Engineer: A histidine in one of the target's loops sits against the nanobody's CDR3. What surrounds it? The target is adenosylcobinamide kinase/adenosylcobinamide-phosphate guanylyltransferase from Bacillota.

The target sequence is: MIMITGGSFQNKTAYAMKATGLTESDIIDGAVCTAKDALEAKGIRNYHTLVKRIFMSGEDPLAFTEKLCKASAEAIIMDETGSGIVPIDKNDRLIREAVGRCGCIIAQNCHTVVRVCCGIPTIIKGAEK

The starting nanobody is: QVQLVESGGGSVQAGGSLRLSCAASGQTDSIRKVGWFRQAPGKEREGVAALLIVLGVTYYADSVKGRFTVSLDNAKNTVYLQMNSLKPEDTALYYCAAGKRASSIKPRPSEYDYWGQGTQVTVSA

Co-folded model of the target and the binder:
Amino acid sequence: MIMITGGSFQNKTAYAMKATGLTESDIIDGAVCTAKDALEAKGIRNYHTLVKRIFMSGEDPLAFTEKLCKASAEAIIMDETGSGIVPIDKNDRLIREAVGRCGCIIAQNCHTVVRVCCGIPTIIKGAEK
Amino acid sequence: QVQLVESGGGSVQAGGSLRLSCAASGQTDSIRKVGWFRQAPGKEREGVAALLIVLGVTYYADSVKGRFTVSLDNAKNTVYLQMNSLKPEDTALYYCAAGKRASSIKPRPSEYDYWGQGTQVTVSA
């Protein structure tokens, strides 16, 4: 499983498809998918938004993420946490923390983690030279 | 379609070295990973090394770590397996394989779409 993170979602998804050979139809949108569809998907973009949706539903996004890492996913694409204004709302702070912790769970279960900035990928886990 | 042709197999004494080559031709732009597999007589085919082409990430089976090195020459569309400190238990038919998907790094035969015919490696005591 591969994790793609960074600030630009369009560049991240395009890079993930290039690196993995996944097509657009293989990648579901975490902003609108069901939890069941996510567990069956080969690729998931906007995973940070899926974490938010699971949190707001009263479910445990960390437990869901642990289950996801043992399912069918080949690529997880999500925005970086902590690169913006700290939210005033308590729920938004808790969601930001949950997204960060889910990112750590995903990264631990990936053989490769890539950060993409302005279309330039940097391997931050699994690089071998 | 992609065609793979292995070469560089042969006989060598224990402790020796061989370099296998795998020349790729056809629609090679669709390839995302390459792998080396081996099959000894009476045994199942096992993955020994893999390379994720776009990422440049490599995998080695524990039995060959530190002894084998996989590499790619993009200009020649050729994958290499450098085999050092060879042991009699490395004796096998070695296959090159290529996959359209880089879904996992550990080489599983079912994840590879194209296969070479194999090249024999024999390591004598």

Analyst: That is the target's His111, numbering each chain sequentially, with no antibody scheme. The binder's CDR3 meets it along with Thr20, Leu22 and Glu74. CDR2 covers the target's helical residues Tyr15, Lys18 and Ala19, while CDR1 reaches Lys18 and Gly21. All structures here are modelled, and every effect on binding is predicted from them, not measured.

Engineer: What happens when the binder's CDR3 changes from Ser103 to Thr and Ile105 to Arg?

Analyst: Predicted binding is greatly improved, and this design becomes the reference. Ser103 rests only against the target's Glu74. Threonine hydrogen-bonds to that glutamate, also fits against Thr20 and Leu22, and makes a backbone hydrogen bond to His111. Arg105 keeps isoleucine's contact with His111 and adds a hydrogen bond to the target's Gly126 backbone. The binder's Arg101 loses its salt bridge to Glu74. Since the changes come together, neither can take the credit alone.

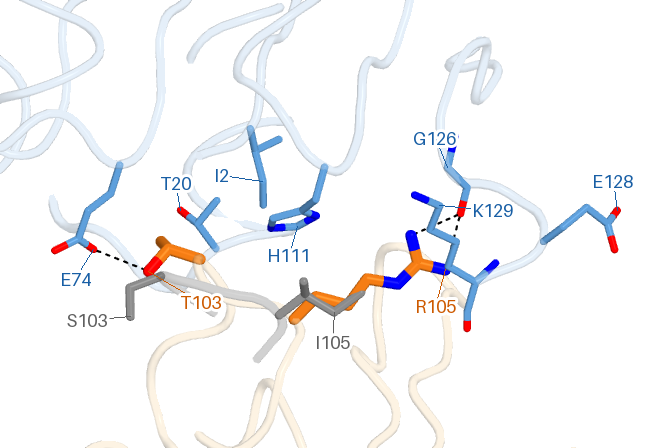
Ser103 to Thr and Ile105 to Arg, with old side chains gray, new ones orange, and target residues including Thr20, Glu74, His111 and Gly126 blue. In every panel, a dashed line is a polar contact in that particular model; the description keeps to bonds found in a majority of the models.

Engineer: How about Ala102 to Leu with Arg105 to Trp, in the same loop?

Analyst: That design is expected to be a much weaker binder. Leu102 keeps the backbone hydrogen bond to the target's Thr20 and now presses against that residue, while the binder's Thr103 loses contact with Thr20 and Leu22. Trp105 stays against His111 but drops the bond to Gly126. Either change could be responsible, and the return of Arg101's salt bridge to Glu74 does not compensate.

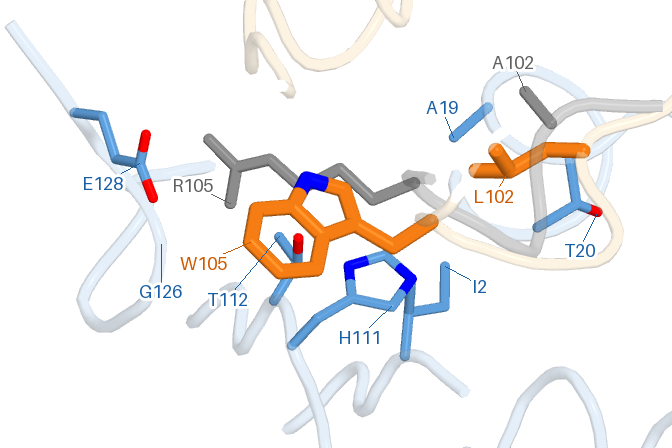
Ala102 to Leu and Arg105 to Trp, with target residues Thr20, His111 and Gly126.

Engineer: And Ser104 to Thr, also in CDR3?

Analyst: Predicted binding is essentially unchanged, so serine stays. Either side chain only grazes the target's His111, which may leave the extra methyl group little to do. The binder's Arg105 gains a hydrogen bond to the His111 backbone, without evident benefit.

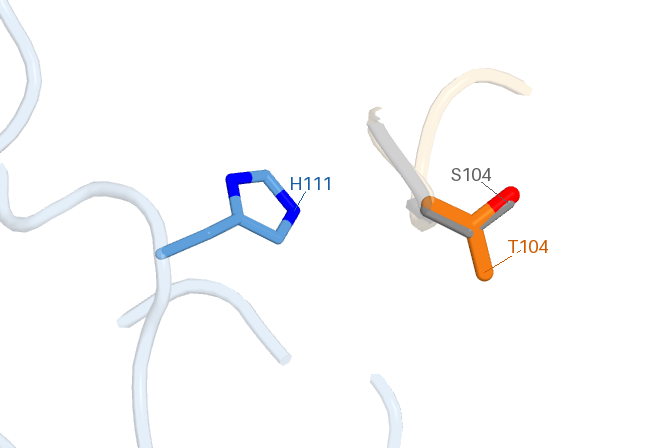
Ser104 to Thr, beside the target's His111.

Engineer: In CDR2, what does Tyr59 to Val do?

Analyst: It is expected to reduce affinity. Neither residue holds a consistent contact with the target. Elsewhere, the binder's Arg101 gains a salt bridge to Glu74 and Arg105 settles against Gly126, so the contacts do not explain the decline.

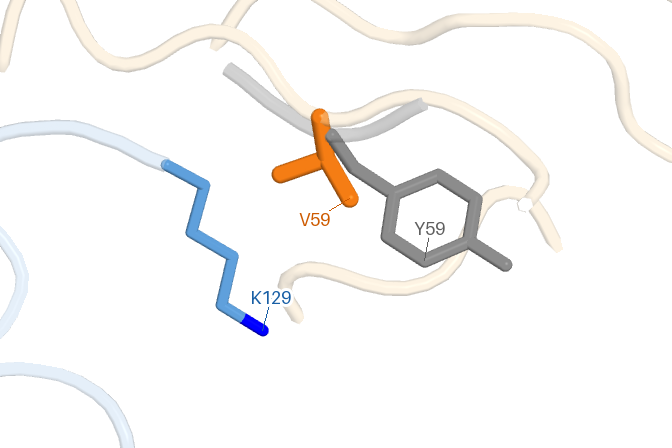
Tyr59 to Val, shown with the target's Lys129.

Engineer: What about Arg32 to Lys in CDR1?

Analyst: This change is expected to enhance affinity, and Lys32 joins the reference. Both positively charged residues hydrogen-bond to the target's Lys18 backbone and lie against Gly21. The visible gain is elsewhere, as the binder's Leu55 reaches the target's Ile2. The smaller lysine may let the loops sit slightly differently, though its own contacts offer no explanation.

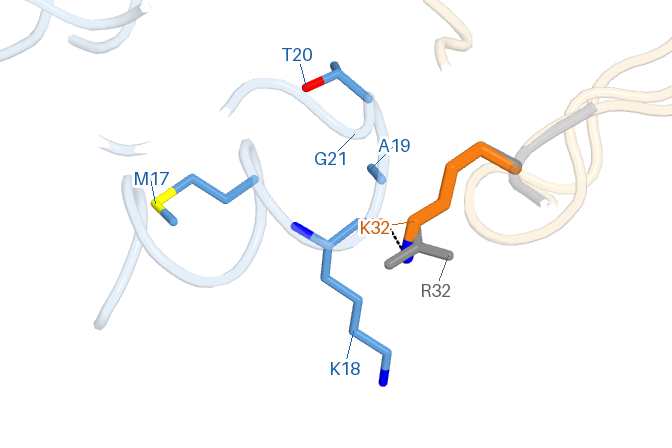
Arg32 to Lys, with the target stretch from Met17 to Gly21.

Engineer: How does Thr58 to Val fare in CDR2?

Analyst: Predicted binding is reduced. Threonine touches the target's Glu128 and hydrogen-bonds to it, whereas valine merely brushes Glu128 and Lys129. The two side chains have nearly the same shape, but valine has a methyl in place of the hydroxyl, which points to the lost hydrogen bond as the cause.

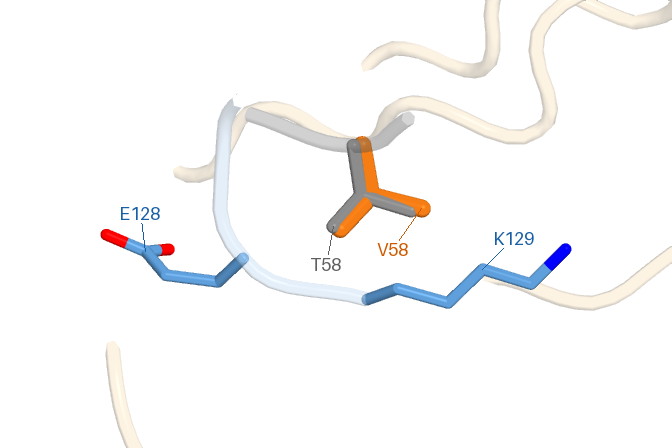
Thr58 to Val, near the target's Glu128 and Lys129.

Engineer: Back in CDR3, what comes of Thr103 to Tyr?

Analyst: A much weaker binder is expected. Tyrosine still meets the target's Thr20, Leu22 and Glu74 and keeps the backbone bond to His111, but the hydrogen bond to Glu74 disappears. The binder's Arg101 also leaves Leu22. Tyrosine's hydroxyl sits at the far end of a large ring, probably too far out to stand in for threonine's.

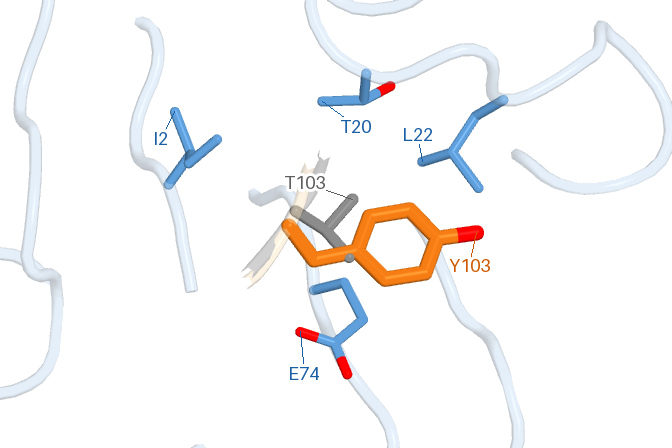
Thr103 to Tyr, among target residues Ile2, Thr20, Leu22 and Glu74.

Engineer: And a trial of Arg105 to Pro?

Analyst: That is expected to reduce affinity sharply. In the reference, Arg105 lies against the target's His111, hydrogen-bonds to the Gly126 backbone and forms a salt bridge with Glu128. Proline retains only the His111 contact, and the binder's Leu55 comes away from Thr112. Proline has no charge or hydrogen-bond donor to replace arginine's, and its ring may also constrain the loop.

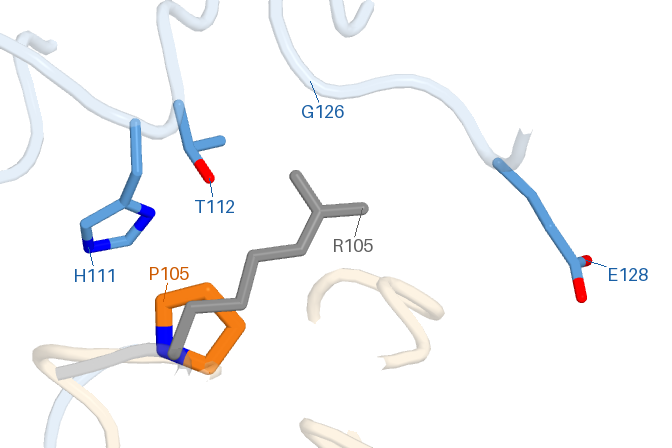
Arg105 to Pro, with the target's His111, Thr112, Gly126 and Glu128.

Engineer: What does Val54 to Pro do in CDR2?

Analyst: Predicted binding is greatly reduced. Valine nestles against Tyr15, Lys18 and Ala19 on the target's helix. The proline variant cannot be placed reliably, so there are no new contacts to compare. Its restricted backbone might distort CDR2, but that is conjecture.

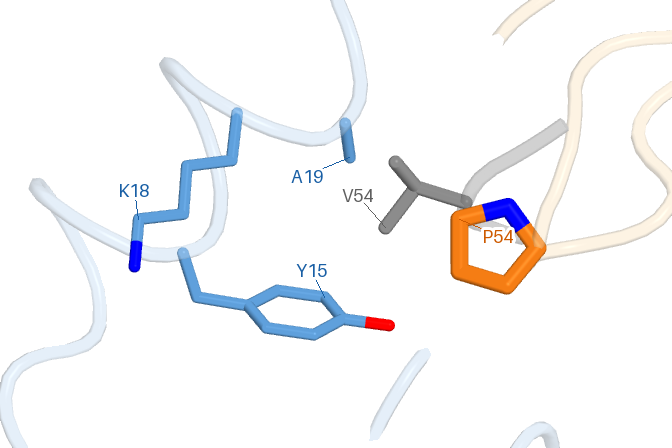
Val54 to Pro, with target residues Tyr15, Lys18 and Ala19.

Engineer: Suppose that loop takes Leu55 to Met together with Thr58 to Ile?

Analyst: The result is expected to be a weaker binder. Leucine touches the target's Ile2, Tyr15, Ala19 and Thr112, while unbranched methionine keeps only Ile2 and Ala19. Ile58 remains against Glu128, but its side chain cannot hydrogen-bond to it. That echoes valine at 58, although this trial cannot separate the two changes.

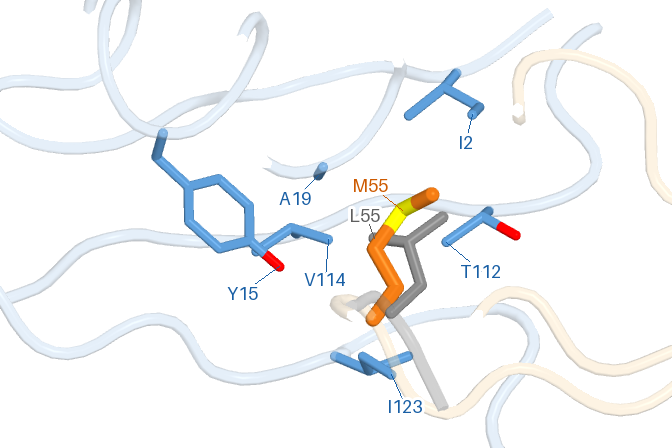
Leu55 to Met, among target residues including Ile2, Tyr15, Ala19 and Thr112.

Engineer: What is the prediction for Thr103 to Asn?

Analyst: It is expected to reduce affinity substantially. Threonine's close fit and hydrogen bonds give way to glancing contacts with the target's Met1, Glu74 and His111. The binder's Leu55 also loses Ile2, and Arg101 loses a salt bridge to the target's Asp26. Being polar and fairly small is apparently not enough here.

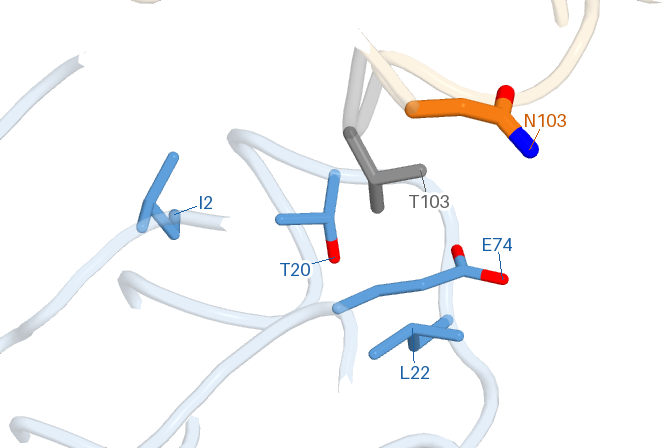
Thr103 to Asn, with the target's Ile2, Thr20, Leu22 and Glu74.

Engineer: And Thr103 to Arg?

Analyst: Here predicted binding is greatly reduced. Arginine touches the target's Glu74 and preserves the backbone bond to His111, yet forms no salt bridge despite its complementary charge. The hydrogen bond to Glu74 and the contacts with Thr20 and Leu22 vanish. Farther away, the binder's Lys32 loses its bond to Lys18 and Leu55 leaves Ile2, suggesting that the long side chain unsettles the wider interface.

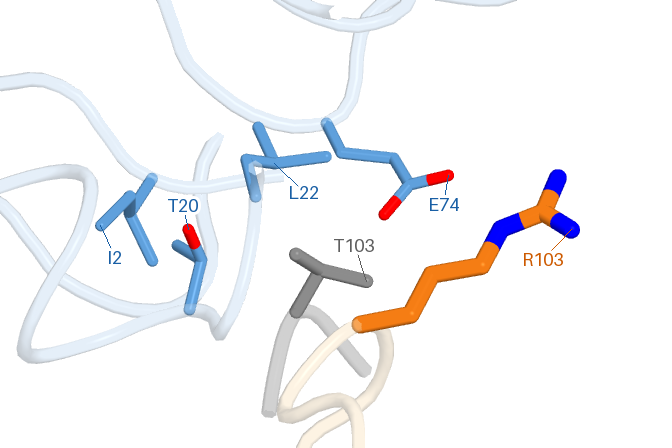
Thr103 to Arg, alongside target residues Ile2, Thr20, Leu22 and Glu74.

Engineer: How does Leu52 to Ile turn out in CDR2?

Analyst: It is expected to make a far weaker binder. Leucine only skims the target's His111, isoleucine skims Ala19 and His111, and the binder's Leu55 loses contact with Ile2. These small differences do not account for so large an effect. Branching closer to the backbone may alter how the loop is supported.

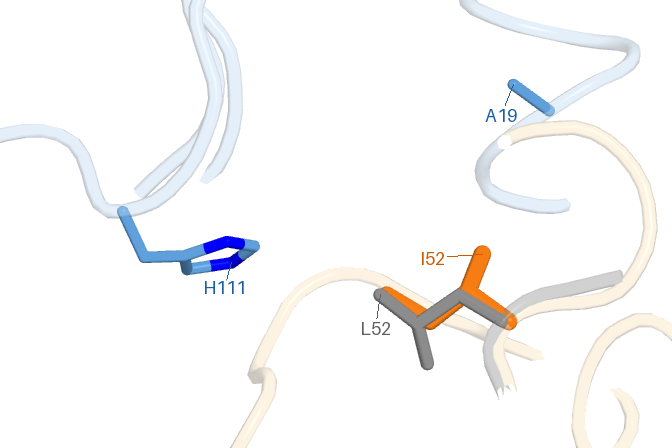
Leu52 to Ile, near the target's Ala19 and His111.

Engineer: What about Ala102 to Ile in CDR3?

Analyst: Predicted binding is sharply reduced. The backbone hydrogen bond to the target's Thr20 survives, and isoleucine adds packing against that residue. However, the binder's Thr103 loses Thr20, Leu55 loses Ile2, and Arg101 loses its salt bridge to Asp26. The added bulk seems to win a contact at its neighbours' expense.

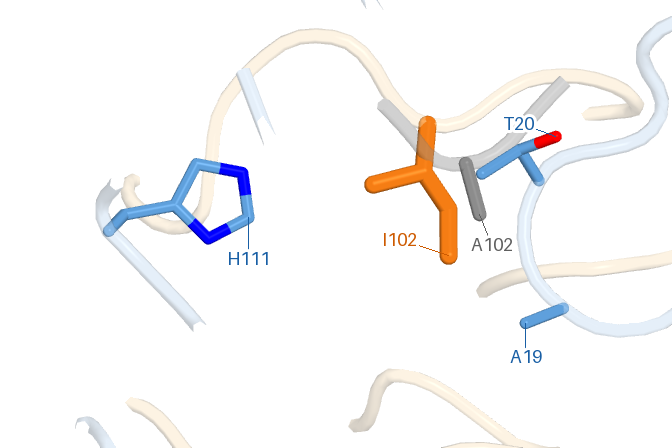
Ala102 to Ile, with target residues Ala19, Thr20 and His111.

Engineer: And Leu55 to Ile in CDR2?

Analyst: This design is expected to be a stronger binder and becomes the reference. Isoleucine keeps the target's Ile2, Ala19 and Thr112, gives up Tyr15, and reaches the strand residues Val114 and Ile123. The binder's Arg105 also closes against Gly126. Leucine and isoleucine are the same size, so the gain probably reflects a shape better matched to this largely hydrophobic patch.

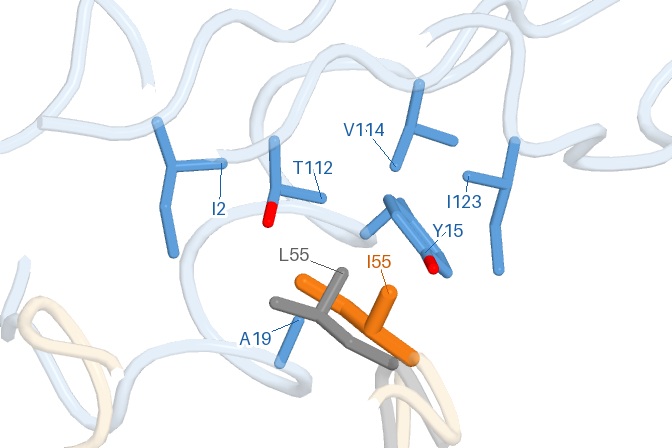
Leu55 to Ile, among the target's Ile2, Tyr15, Ala19, Thr112, Val114 and Ile123.

Engineer: What follows from Thr58 to Arg in CDR2 with Arg105 to Phe in CDR3?

Analyst: Together they are expected to reduce affinity. Arg58 makes only faint contact with the target's Glu128, where threonine has a hydrogen bond. In this reference, Arg105 hydrogen-bonds to Thr112 and the backbones of His111 and Gly126, while phenylalanine simply leans on His111. Both positions lose polar interactions, so the cost cannot be assigned to just one.

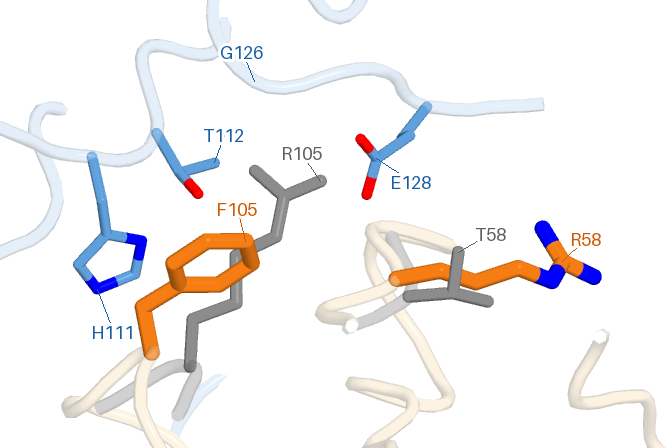
Thr58 to Arg and Arg105 to Phe, with target residues His111, Thr112, Gly126 and Glu128.

Engineer: How does Ala102 to Val compare with the reference?

Analyst: Predicted binding is reduced, so alanine stays. Valine keeps the backbone bond and adds contact with the target's Thr20, but the binder's Thr103 loses Thr20 and Leu22. Arg101 no longer sits near the target's like-charged Lys42, which is evidently insufficient compensation. As with leucine and isoleucine here, crowding of Thr103 is a plausible explanation.

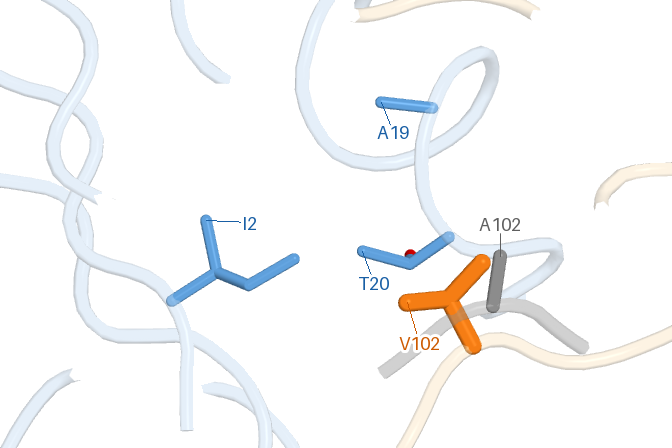
Ala102 to Val, beside the target's Ile2, Ala19 and Thr20.

Engineer: Which design comes out best overall?

Analyst: The one carrying Arg32 to Lys, Leu55 to Ile, Ser103 to Thr and Ile105 to Arg. It is expected to be a much stronger binder than the starting nanobody, and its interface is modelled with confidence.

Its sequence is: QVQLVESGGGSVQAGGSLRLSCAASGQTDSIKKVGWFRQAPGKEREGVAALLIVIGVTYYADSVKGRFTVSLDNAKNTVYLQMNSLKPEDTALYYCAAGKRATSRKPRPSEYDYWGQGTQVTVSA

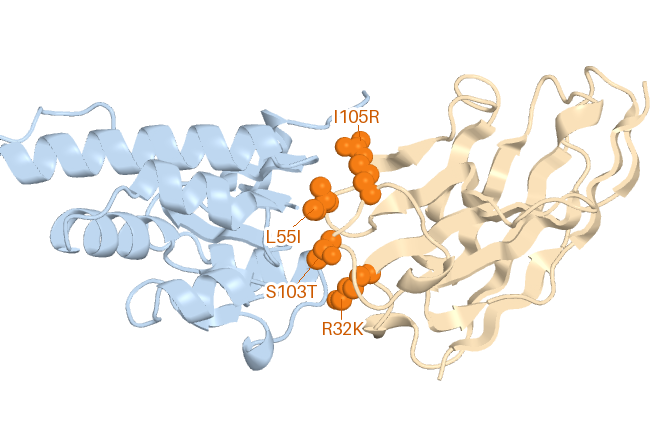
The whole final complex, with the target pale blue, the binder pale orange, and side chains that differ from the start as orange spheres.

Engineer: So what does this target want from a binder?

Analyst: In CDR3, the predictions favor a small residue at 102, a compact hydroxyl-bearing one at 103 and a long hydrogen-bond donor at 105. Ala102 bonds to the target's Thr20 through its backbone and appears to leave room for Thr103, which fits against Thr20 and Leu22 while bonding to Glu74 and His111. Arg105 lies along His111 and bonds to it, Thr112 and Gly126.

In CDR2, they favor branched hydrophobic side chains, with Val54 on the target's helix and Ile55 spanning Ala19 and the strand residues Ile2, Thr112, Val114 and Ile123. Thr58 supplies a hydroxyl for the target's Glu128. In CDR1, lysine is preferred to arginine at 32, beside the target's Lys18 backbone.

The predictions argue against extra bulk at 102 or 103, proline at 54 or 105, and side chains that give up the hydrogen bonds at 58 or 105. They also favor keeping the binder's Leu52 and Tyr59, where the changes tried reduce predicted binding even though those residues have little or no contact with the target.